Interviewer: Which surface of the target does this nanobody cover?

Designer: It covers a patch of helices and loops on a SnoaL-like domain-containing protein from Sphingomonadaceae, where hydrophobic side chains lie alongside acidic ones. Every structure and binding outcome here comes from computation, not experiment.

Interviewer: The target sequence is: MTNPAARRAHLRTLFSTLIEAYGNKDFDTFARYVHAEAEFDWPYLPIPDFPDRMVGRDAFIATSRAGMEDCDGYHHTVDRFYDMADPDTMLVEYHSGTVLRSSGKRYANKYLGILRFEGDLVVYWREYVNPLPIIEAFGLGFQNEALAEQRT

The starting nanobody is: QVQLVESGGGLVQAGGSLRLSCTASGRTESLLGMAWFRQAPGKERDRVSAIMLHVDNTWYHDSVKGRFTISRDNAKNTVYLQMNSLKPEDTAVYYCAAVKGFFYSLEESYAYWGQGTQVTVSS

This is the structural model for those sequences.
Amino acid sequence: MTNPAARRAHLRTLFSTLIEAYGNKDFDTFARYVHAEAEFDWPYLPIPDFPDRMVGRDAFIATSRAGMEDCDGYHHTVDRFYDMADPDTMLVEYHSGTVLRSSGKRYANKYLGILRFEGDLVVYWREYVNPLPIIEAFGLGFQNEALAEQRT
Amino acid sequence: QVQLVESGGGLVQAGGSLRLSCTASGRTESLLGMAWFRQAPGKERDRVSAIMLHVDNTWYHDSVKGRFTISRDNAKNTVYLQMNSLKPEDTAVYYCAAVKGFFYSLEESYAYWGQGTQVTVSS
């Protein structure tokens, strides 16, 4: 019988594996730990036209592959896990960094992730981003008036 | 490199319909999304509609909501703009454009552009 601590430790190893695979564009390994109908969302993503919610592993991978074409490495590093009462729910802080090949611009961000697992598969992943590094680093034109005003 | 080719423009009476097509060729796997822009004589080029290529997400300028529909056929690398209830104010050159990568400015993020197709709506 698996106790909650052992379950958390197992899932933390899985998460570390899948986030490393993602950063290396190893989408075959990534896909092994993601449910086909997994739900992703980004409540504060400031990128115009990008959806704040996405369903489907294959749609997420296709979008990520296209989106990361300009990245020269996109490393993700776990900072801290938190014990949740439900060991199948994960709360994790992590960060990322990359250099864009087309512009030479550097991008880094910090995240709070809330994930749910069924067996060894992610079924839900919410990522809270800091929108300001995205806005400042890349000069994004926004359709949202409040975010557009922050660019001054 | 990606090349974009528009088709489907023409002359139509007010209240009529046209369907624009934009076919992408080359390294199309690198594209996140495509959009239609339009530019009338003496005016700035404005974005009309946009679509993401790998998820169901669309955007419309307020002036065309309810009249225009953007769609895609990924097997053909083609995006369509169905333009209904056309008005003389819709007269413009329509340009297809494509977005590469996550991190870009809206205006400068459209890395690839078609040559444009004329739409003329007569009274």
């Amino acid at each position: 019988m698996t106790n909650p601590a052992a379950r958390r430790a197992h899932l933390r190893t899985l998460f570390s594996t899948l986030i490393e695979a993602y950063g290396n564009k190893d989408f075959d390994t990534f896909a092994r730990y993601v449910h086909a109908e997994a739900e992703f969302d980004w409540p504060y993503l400031p990128i115009p036209d990008f959806p704040d919610r996405m369903v489907g592993r294959d749609a997420f991978i296709a979008t990520s592959r296209a989106g990361m074409e300009d990245c020269d490495g996109y490393h993700h590093t776990v900072d801290r896990f938190y014990d949740m009462a439900d060991p199948d729910t994960m709360l994790v802080e992590y960060h990322s960094g990359t250099v864009l090949r087309s512009s030479g611009k550097r991008y880094a961000n910090k995240y709070l992730g809330i994930l749910r697992f069924e067996g060894d598969l992610v079924v839900y992943w919410r990522e809270y981003v800091n929108p300001l590094p995205i806005i400042e680093a890349f000069g994004l034109g926004f359709q949202n008036e409040a975010l557009a005003e922050q660019r001054t | 490199q990606v090349q974009l080719v528009e088709s489907g423009g023409g002359l139509v009476q007010a209240g009529g319909s046209l369907r624009l097509s934009c076919t992408a060729s080359g390294r199309t796997e690198s594209l996140l999304g495509m959009a239609w822009f339009r530019q009338a004589p003496g005016k700035e080029r404005d974005r009309v509609s946009a679509i993401m290529l790998h998820v169901d997400n669309t955007w419309y300028h307020d002036s065309v909501k309810g009249r225009f529909t953007i769609s895609r056929d990924n097997a053909k690398n083609t995006v369509y703009l169905q333009m209904n209830s056309l008005k003389p104010e819709d007269t413009a050159v329509y340009y297809c454009a494509a977005v590469k990568g996550f991190f870009y400015s809206l205006e400068e993020s459209y890395a690839y552009w078609g040559q444009g197709t004329q739409v003329t709506v007569s009274s």

Numbering runs sequentially along each chain, without an antibody scheme. The first step is p.Arg27Gln in CDR1, where the arginine forms a salt bridge with target Glu69. How would that binder fare?

Designer: It is predicted to bind worse than the start. Glutamine makes no lasting target contact, probably because it lacks the charge that attracts the glutamate.

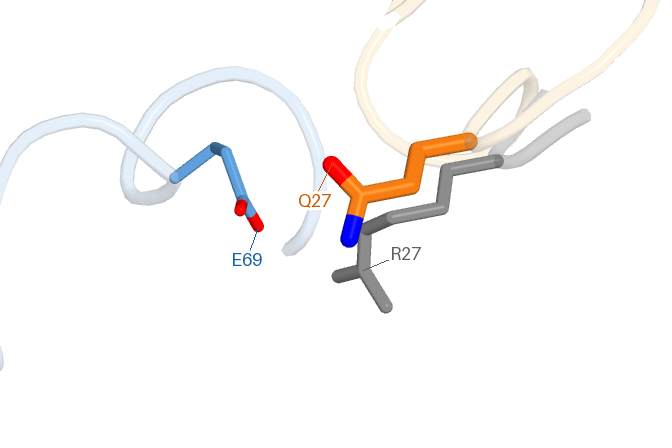
The p.Arg27Gln site by target Glu69, with the old side chain gray, the new one orange and the target blue. Dashes in these pictures mark polar contacts in a single prediction; some don't hold up in repeat predictions, and the text doesn't count them.

Interviewer: In CDR3, Phe102 rests against target Phe50, Thr63, Ser64, Gly67 and Met68, and shares a backbone hydrogen bond with Gly67. What is your verdict on p.Phe102Trp?

Designer: Favourable: predicted binding rises, making this the running best. Tryptophan keeps those neighbours and hydrogen-bonds to target Tyr74 and the Gly67 backbone, though binder Leu32 leaves target Thr63. The larger ring probably fills the site better while adding a polar anchor.

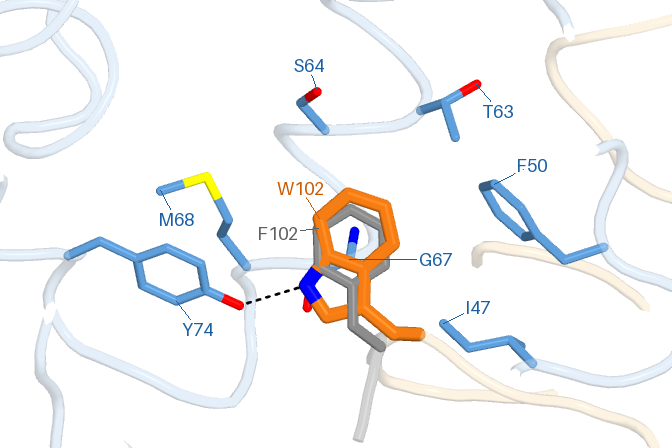
The p.Phe102Trp site among target Phe50, Thr63, Gly67, Met68 and Tyr74.

Interviewer: Lys100 in CDR3 lies against target Glu69. What does p.Lys100Ser do to affinity?

Designer: It raises predicted affinity and is carried forward. Serine still meets Glu69. Binder Leu32 now touches target Ala66, binder Gly101 forms a backbone hydrogen bond with that alanine, and Trp102 reaches target Ile47. A shorter side chain may let the loop settle closer.

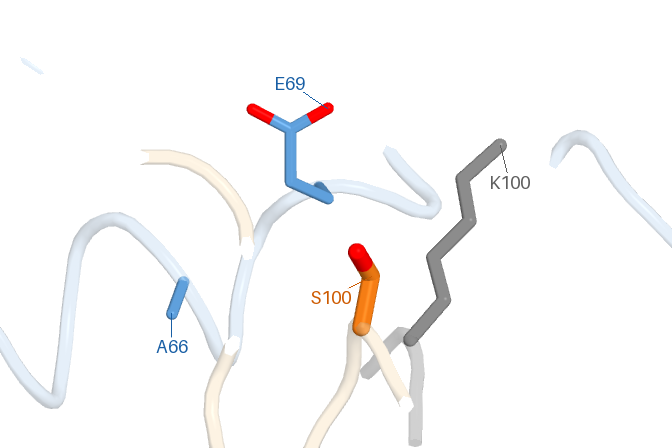
The p.Lys100Ser site beside target Ala66 and Glu69.

Interviewer: Binder Trp102 now lies among target Ile47, Phe50, Thr63, Ser64 and Gly67. How does p.Trp102Asp affect the favourability of binding?

Designer: Computed favourability falls sharply. No reliable binding arrangement emerges, plausibly because burying a small charged group among hydrophobic neighbours is costly.

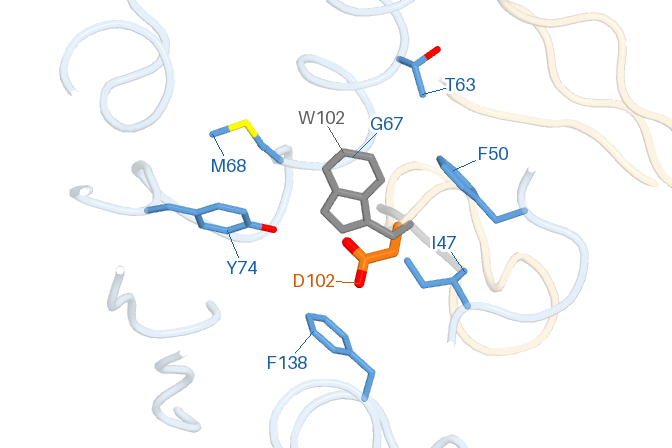
The p.Trp102Asp variant laid onto the earlier pose, with target Ile47, Phe50, Tyr74 and Phe138.

Interviewer: Is complex formation favoured by p.Trp102Leu, replacing that same ring and its bonds to target Gly67 and Tyr74?

Designer: It is predicted to be strongly disfavoured. Leucine touches target Ile47, Phe50 and Gly67, but loses Thr63, Ser64 and the hydrogen bonds. Binder Leu106 also leaves target Leu140. Hydrophobicity alone seems insufficient.

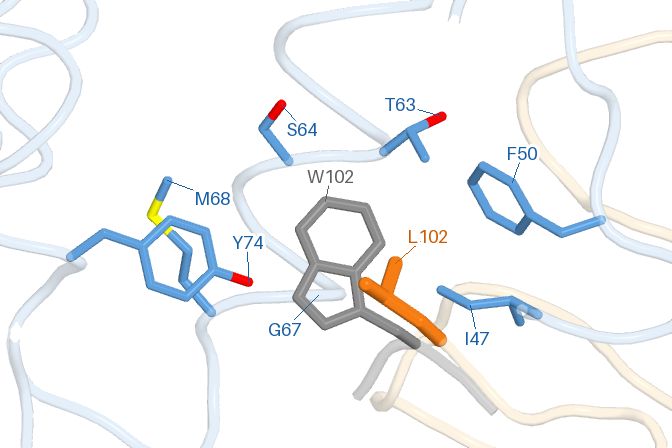
The p.Trp102Leu site among target Ile47, Phe50, Gly67 and Tyr74.

Interviewer: With p.Trp102Met in the same site, how would the binder compare with the running best?

Designer: Its expected binding is far worse. Methionine keeps the same partners as leucine, while binder Leu32 and Gly101 lose their hold on target Ala66. A flexible chain apparently cannot replace the broad, rigid ring.

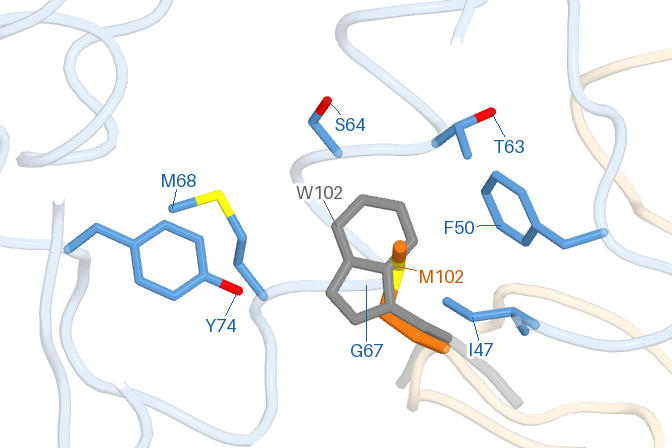
The p.Trp102Met site among target Ile47, Phe50, Gly67 and Tyr74.

Interviewer: Leu31 in CDR1 only grazes target Ala66. How do you judge p.Leu31Glu?

Designer: Unfavourable: modelled binding drops. Glutamate also just brushes Ala66, but the bridge from binder Arg27 to target Glu69 disappears. The added negative charge may disturb that pairing.

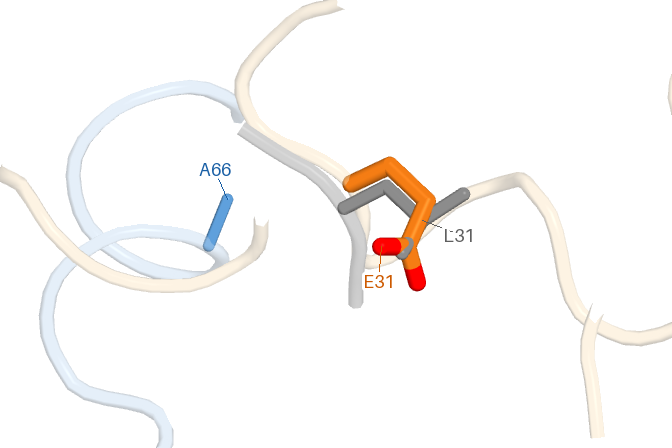
The p.Leu31Glu site near target Ala66.

Interviewer: And what does p.Leu31Ser, at that same glancing contact, do to affinity?

Designer: It reduces predicted affinity. Serine still skims target Ala66, but binder Leu32 and Gly101 lose their contacts there, and Ser100 loses target Glu69. Leucine's bulk may support the surrounding loops.

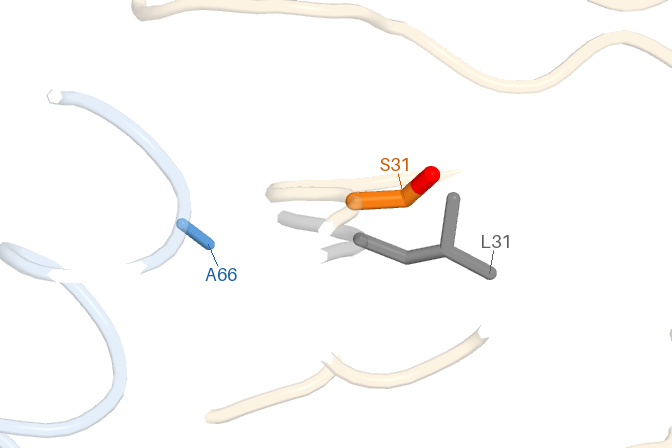
The p.Leu31Ser site near target Ala66.

Interviewer: Binder Ser100 sits against target Glu69. Does binding become more or less favourable with p.Ser100Gly?

Designer: Less, by the prediction. Glycine hardly reaches target Ala66 or Glu69. Since serine outperforms both lysine and glycine, a small side chain may preserve contact without crowding the loop.

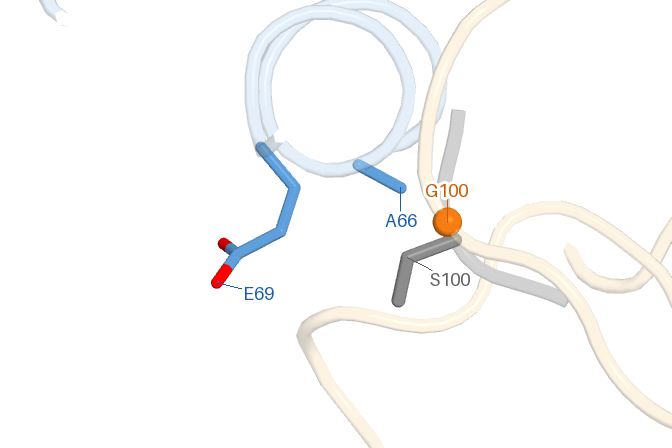
The p.Ser100Gly site beside target Ala66 and Glu69.

Interviewer: Back at binder Leu31, on the fringe of target Ala66, does p.Leu31Phe favour or disfavour the complex?

Designer: Neither: predicted binding is about level, so leucine stays. Phenylalanine remains marginal to Ala66, and binder Trp59 gains a hydrogen bond to target Asp49. Tolerating phenylalanine, but not glutamate or serine, suggests a supporting role for hydrophobic bulk.

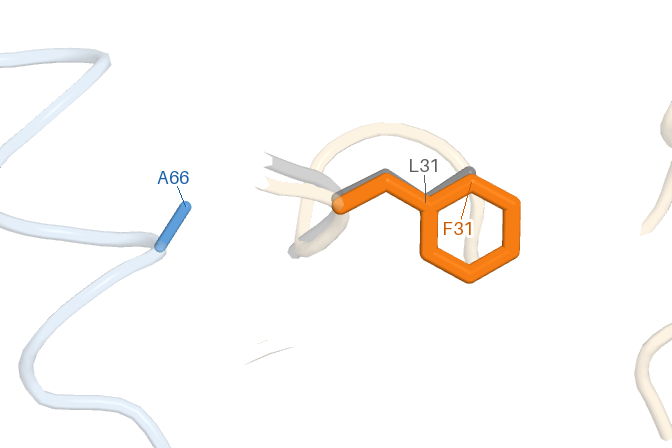
The p.Leu31Phe site near target Ala66.

Interviewer: How would the binder fare with p.Trp102Gln, replacing the ring that spans target Ile47, Phe50 and the helix around Gly67?

Designer: Far worse than the running best, in the model. Glutamine finds no stable target contact. It can form hydrogen bonds, but presumably lacks the nonpolar surface to stay seated.

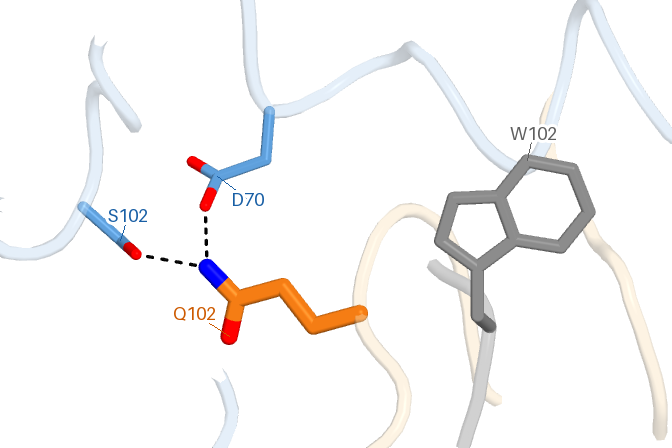
The p.Trp102Gln site, with the old binder laid onto the new pose, near target Asp70 and Ser102.

Interviewer: Leu32 in CDR1 contacts target Phe50 and Ala66. What is the verdict on p.Leu32Tyr?

Designer: Very unfavourable: predicted binding falls steeply. Tyrosine keeps both partners and adds target Thr63, while binder Trp102 loses target Ile47. It may nudge the tryptophan or bury its hydroxyl poorly, though the contacts hardly explain so large a drop.

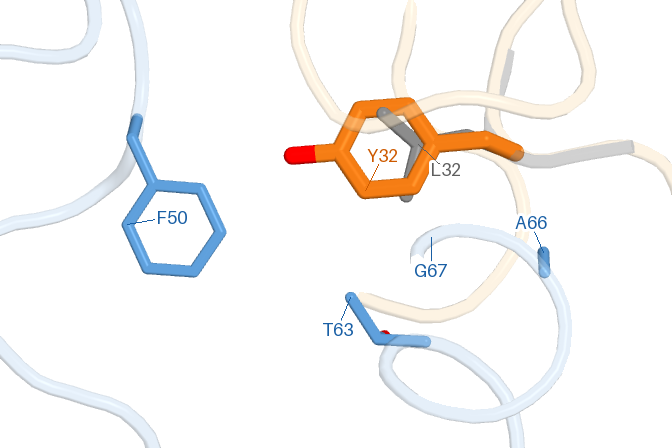
The p.Leu32Tyr site by target Phe50, Thr63 and Ala66.

Interviewer: Leu106 in CDR3 leans on target Leu140. What happens to affinity with p.Leu106Phe?

Designer: Computed affinity falls. Phenylalanine keeps Leu140, binder Val55 gains target Pro51, and Trp102 gains a backbone-to-backbone bond with target Gly67. However, binder Leu32 loses target Phe50 and Trp102 loses target Ile47, so the extra bulk may shift the central packing.

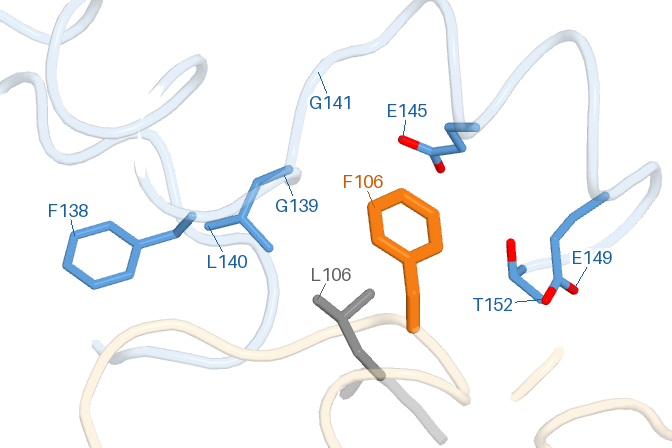
The p.Leu106Phe site by target Phe138, Gly139 and Leu140.

Interviewer: Gly101 in CDR3 bonds backbone to backbone with target Ala66. How does p.Gly101Ser affect the favourability of binding?

Designer: It is predicted to drop greatly. Serine loses that bond and only skims target Ala66 and Gly67, while binder Leu32 leaves target Phe50. New contacts from binder Trp59 to target Asp49 and binder Tyr104 to Phe50 do not compensate. Approaching the helix probably requires glycine's small size or backbone freedom.

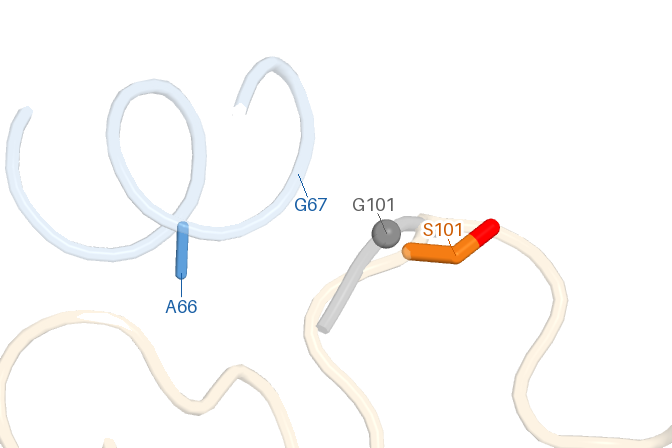
The p.Gly101Ser site beside target Ala66 and Gly67.

Interviewer: Phe103 in CDR3 touches target Ile47, Ile134, Phe138 and Leu140. Is complex formation favoured by p.Phe103Val?

Designer: It is favoured in the prediction, and the mutation joins the running best. Valine keeps only Phe138 and Leu140, and binder Leu32 loosens from target Ala66, but Trp102 now presses against target Tyr74 and Phe138. A smaller neighbour may let the tryptophan seat more fully.

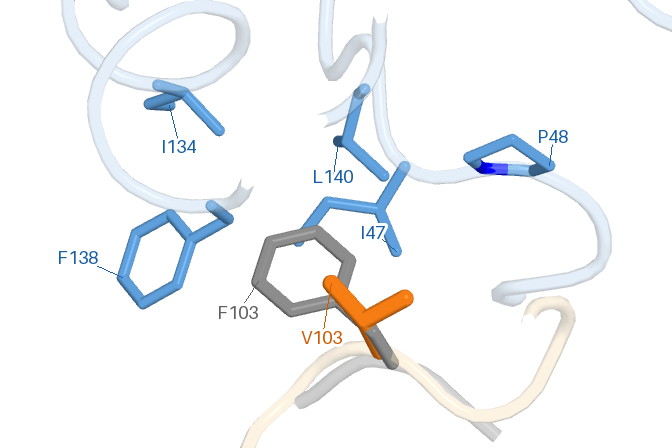
The p.Phe103Val site among target Ile47, Ile134, Phe138 and Leu140.

Interviewer: Asn57 in CDR2 hydrogen-bonds to the backbone of target Asp49 and rests on Pro51. How would a binder carrying p.Asn57Leu fare?

Designer: It is expected to bind far worse than the running best, and cannot be placed reliably on the target. Leucine's side chain cannot make that hydrogen bond, which may be what positions CDR2.

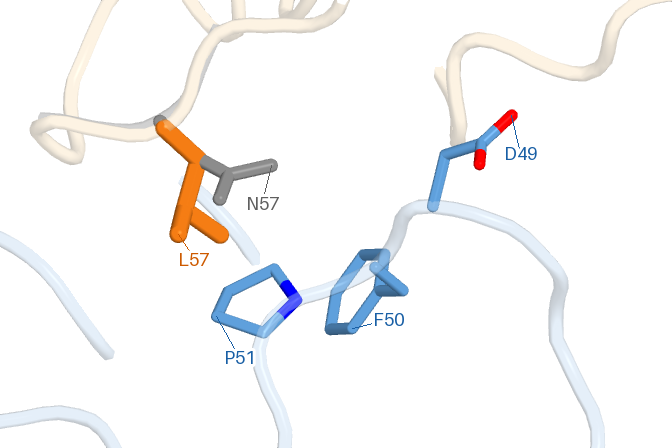
The p.Asn57Leu variant laid onto the earlier pose, with target Asp49, Phe50 and Pro51.

Interviewer: Binder Leu32 now only brushes target Phe50, Thr63 and Ala66. What is your verdict on p.Leu32Phe?

Designer: Neutral: predicted binding is roughly flat, so leucine stays. Phenylalanine sits more firmly against those residues and binder His54 gains target Thr63, perhaps offset by Trp102 losing its packing against target Tyr74. This hints that tyrosine's problem is its hydroxyl, although binder position 103 also differs between those comparisons.

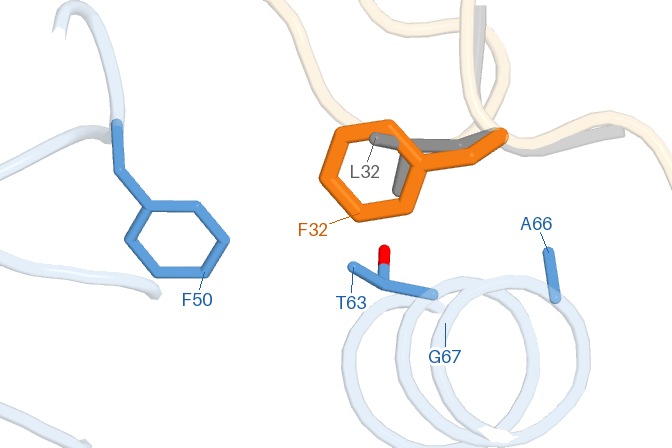
The p.Leu32Phe site by target Phe50, Thr63 and Ala66.

Interviewer: Which design comes out best overall?

Designer: The one carrying p.Lys100Ser, p.Phe102Trp and p.Phe103Val. It is predicted to bind far better than the start, with a confidently modelled interface.

Its sequence is: QVQLVESGGGLVQAGGSLRLSCTASGRTESLLGMAWFRQAPGKERDRVSAIMLHVDNTWYHDSVKGRFTISRDNAKNTVYLQMNSLKPEDTAVYYCAAVSGWVYSLEESYAYWGQGTQVTVSS

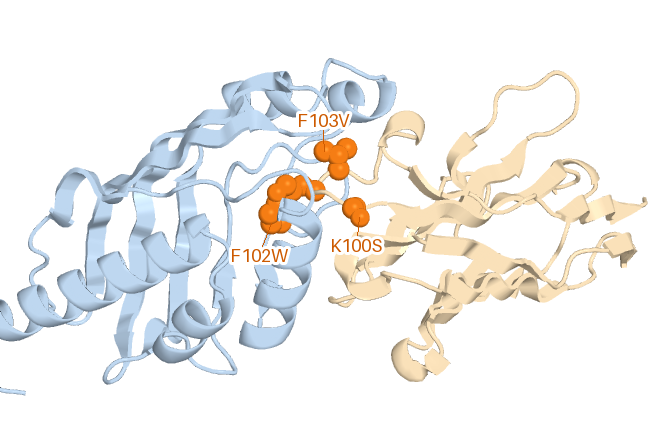
The whole final complex, with the target pale blue, the binder pale orange and side chains that differ from the start as orange spheres.

Interviewer: So what does this target want from a binder?

Designer: The predictions favour an interface built around binder Trp102, packed between target Ile47, Phe50 and the helix bearing Gly67, and hydrogen-bonded to Gly67 and Tyr74. They favour compact neighbours: serine at 100, glycine at 101 against target Ala66, and valine at 103 against target Phe138 and Leu140. Further out, they favour binder Arg27 pairing with target Glu69, binder Asn57 bonding to the backbone of target Asp49, leucine at 106, and leucine or phenylalanine at 31 and 32.

They argue against smaller or nonaromatic replacements for Trp102, serine at 101, glycine at 100, polar residues at 31, tyrosine at 32, extra bulk at 106, and removing the charge at 27 or the hydrogen bond at 57. Added contacts elsewhere seem to help little when they unseat the tryptophan.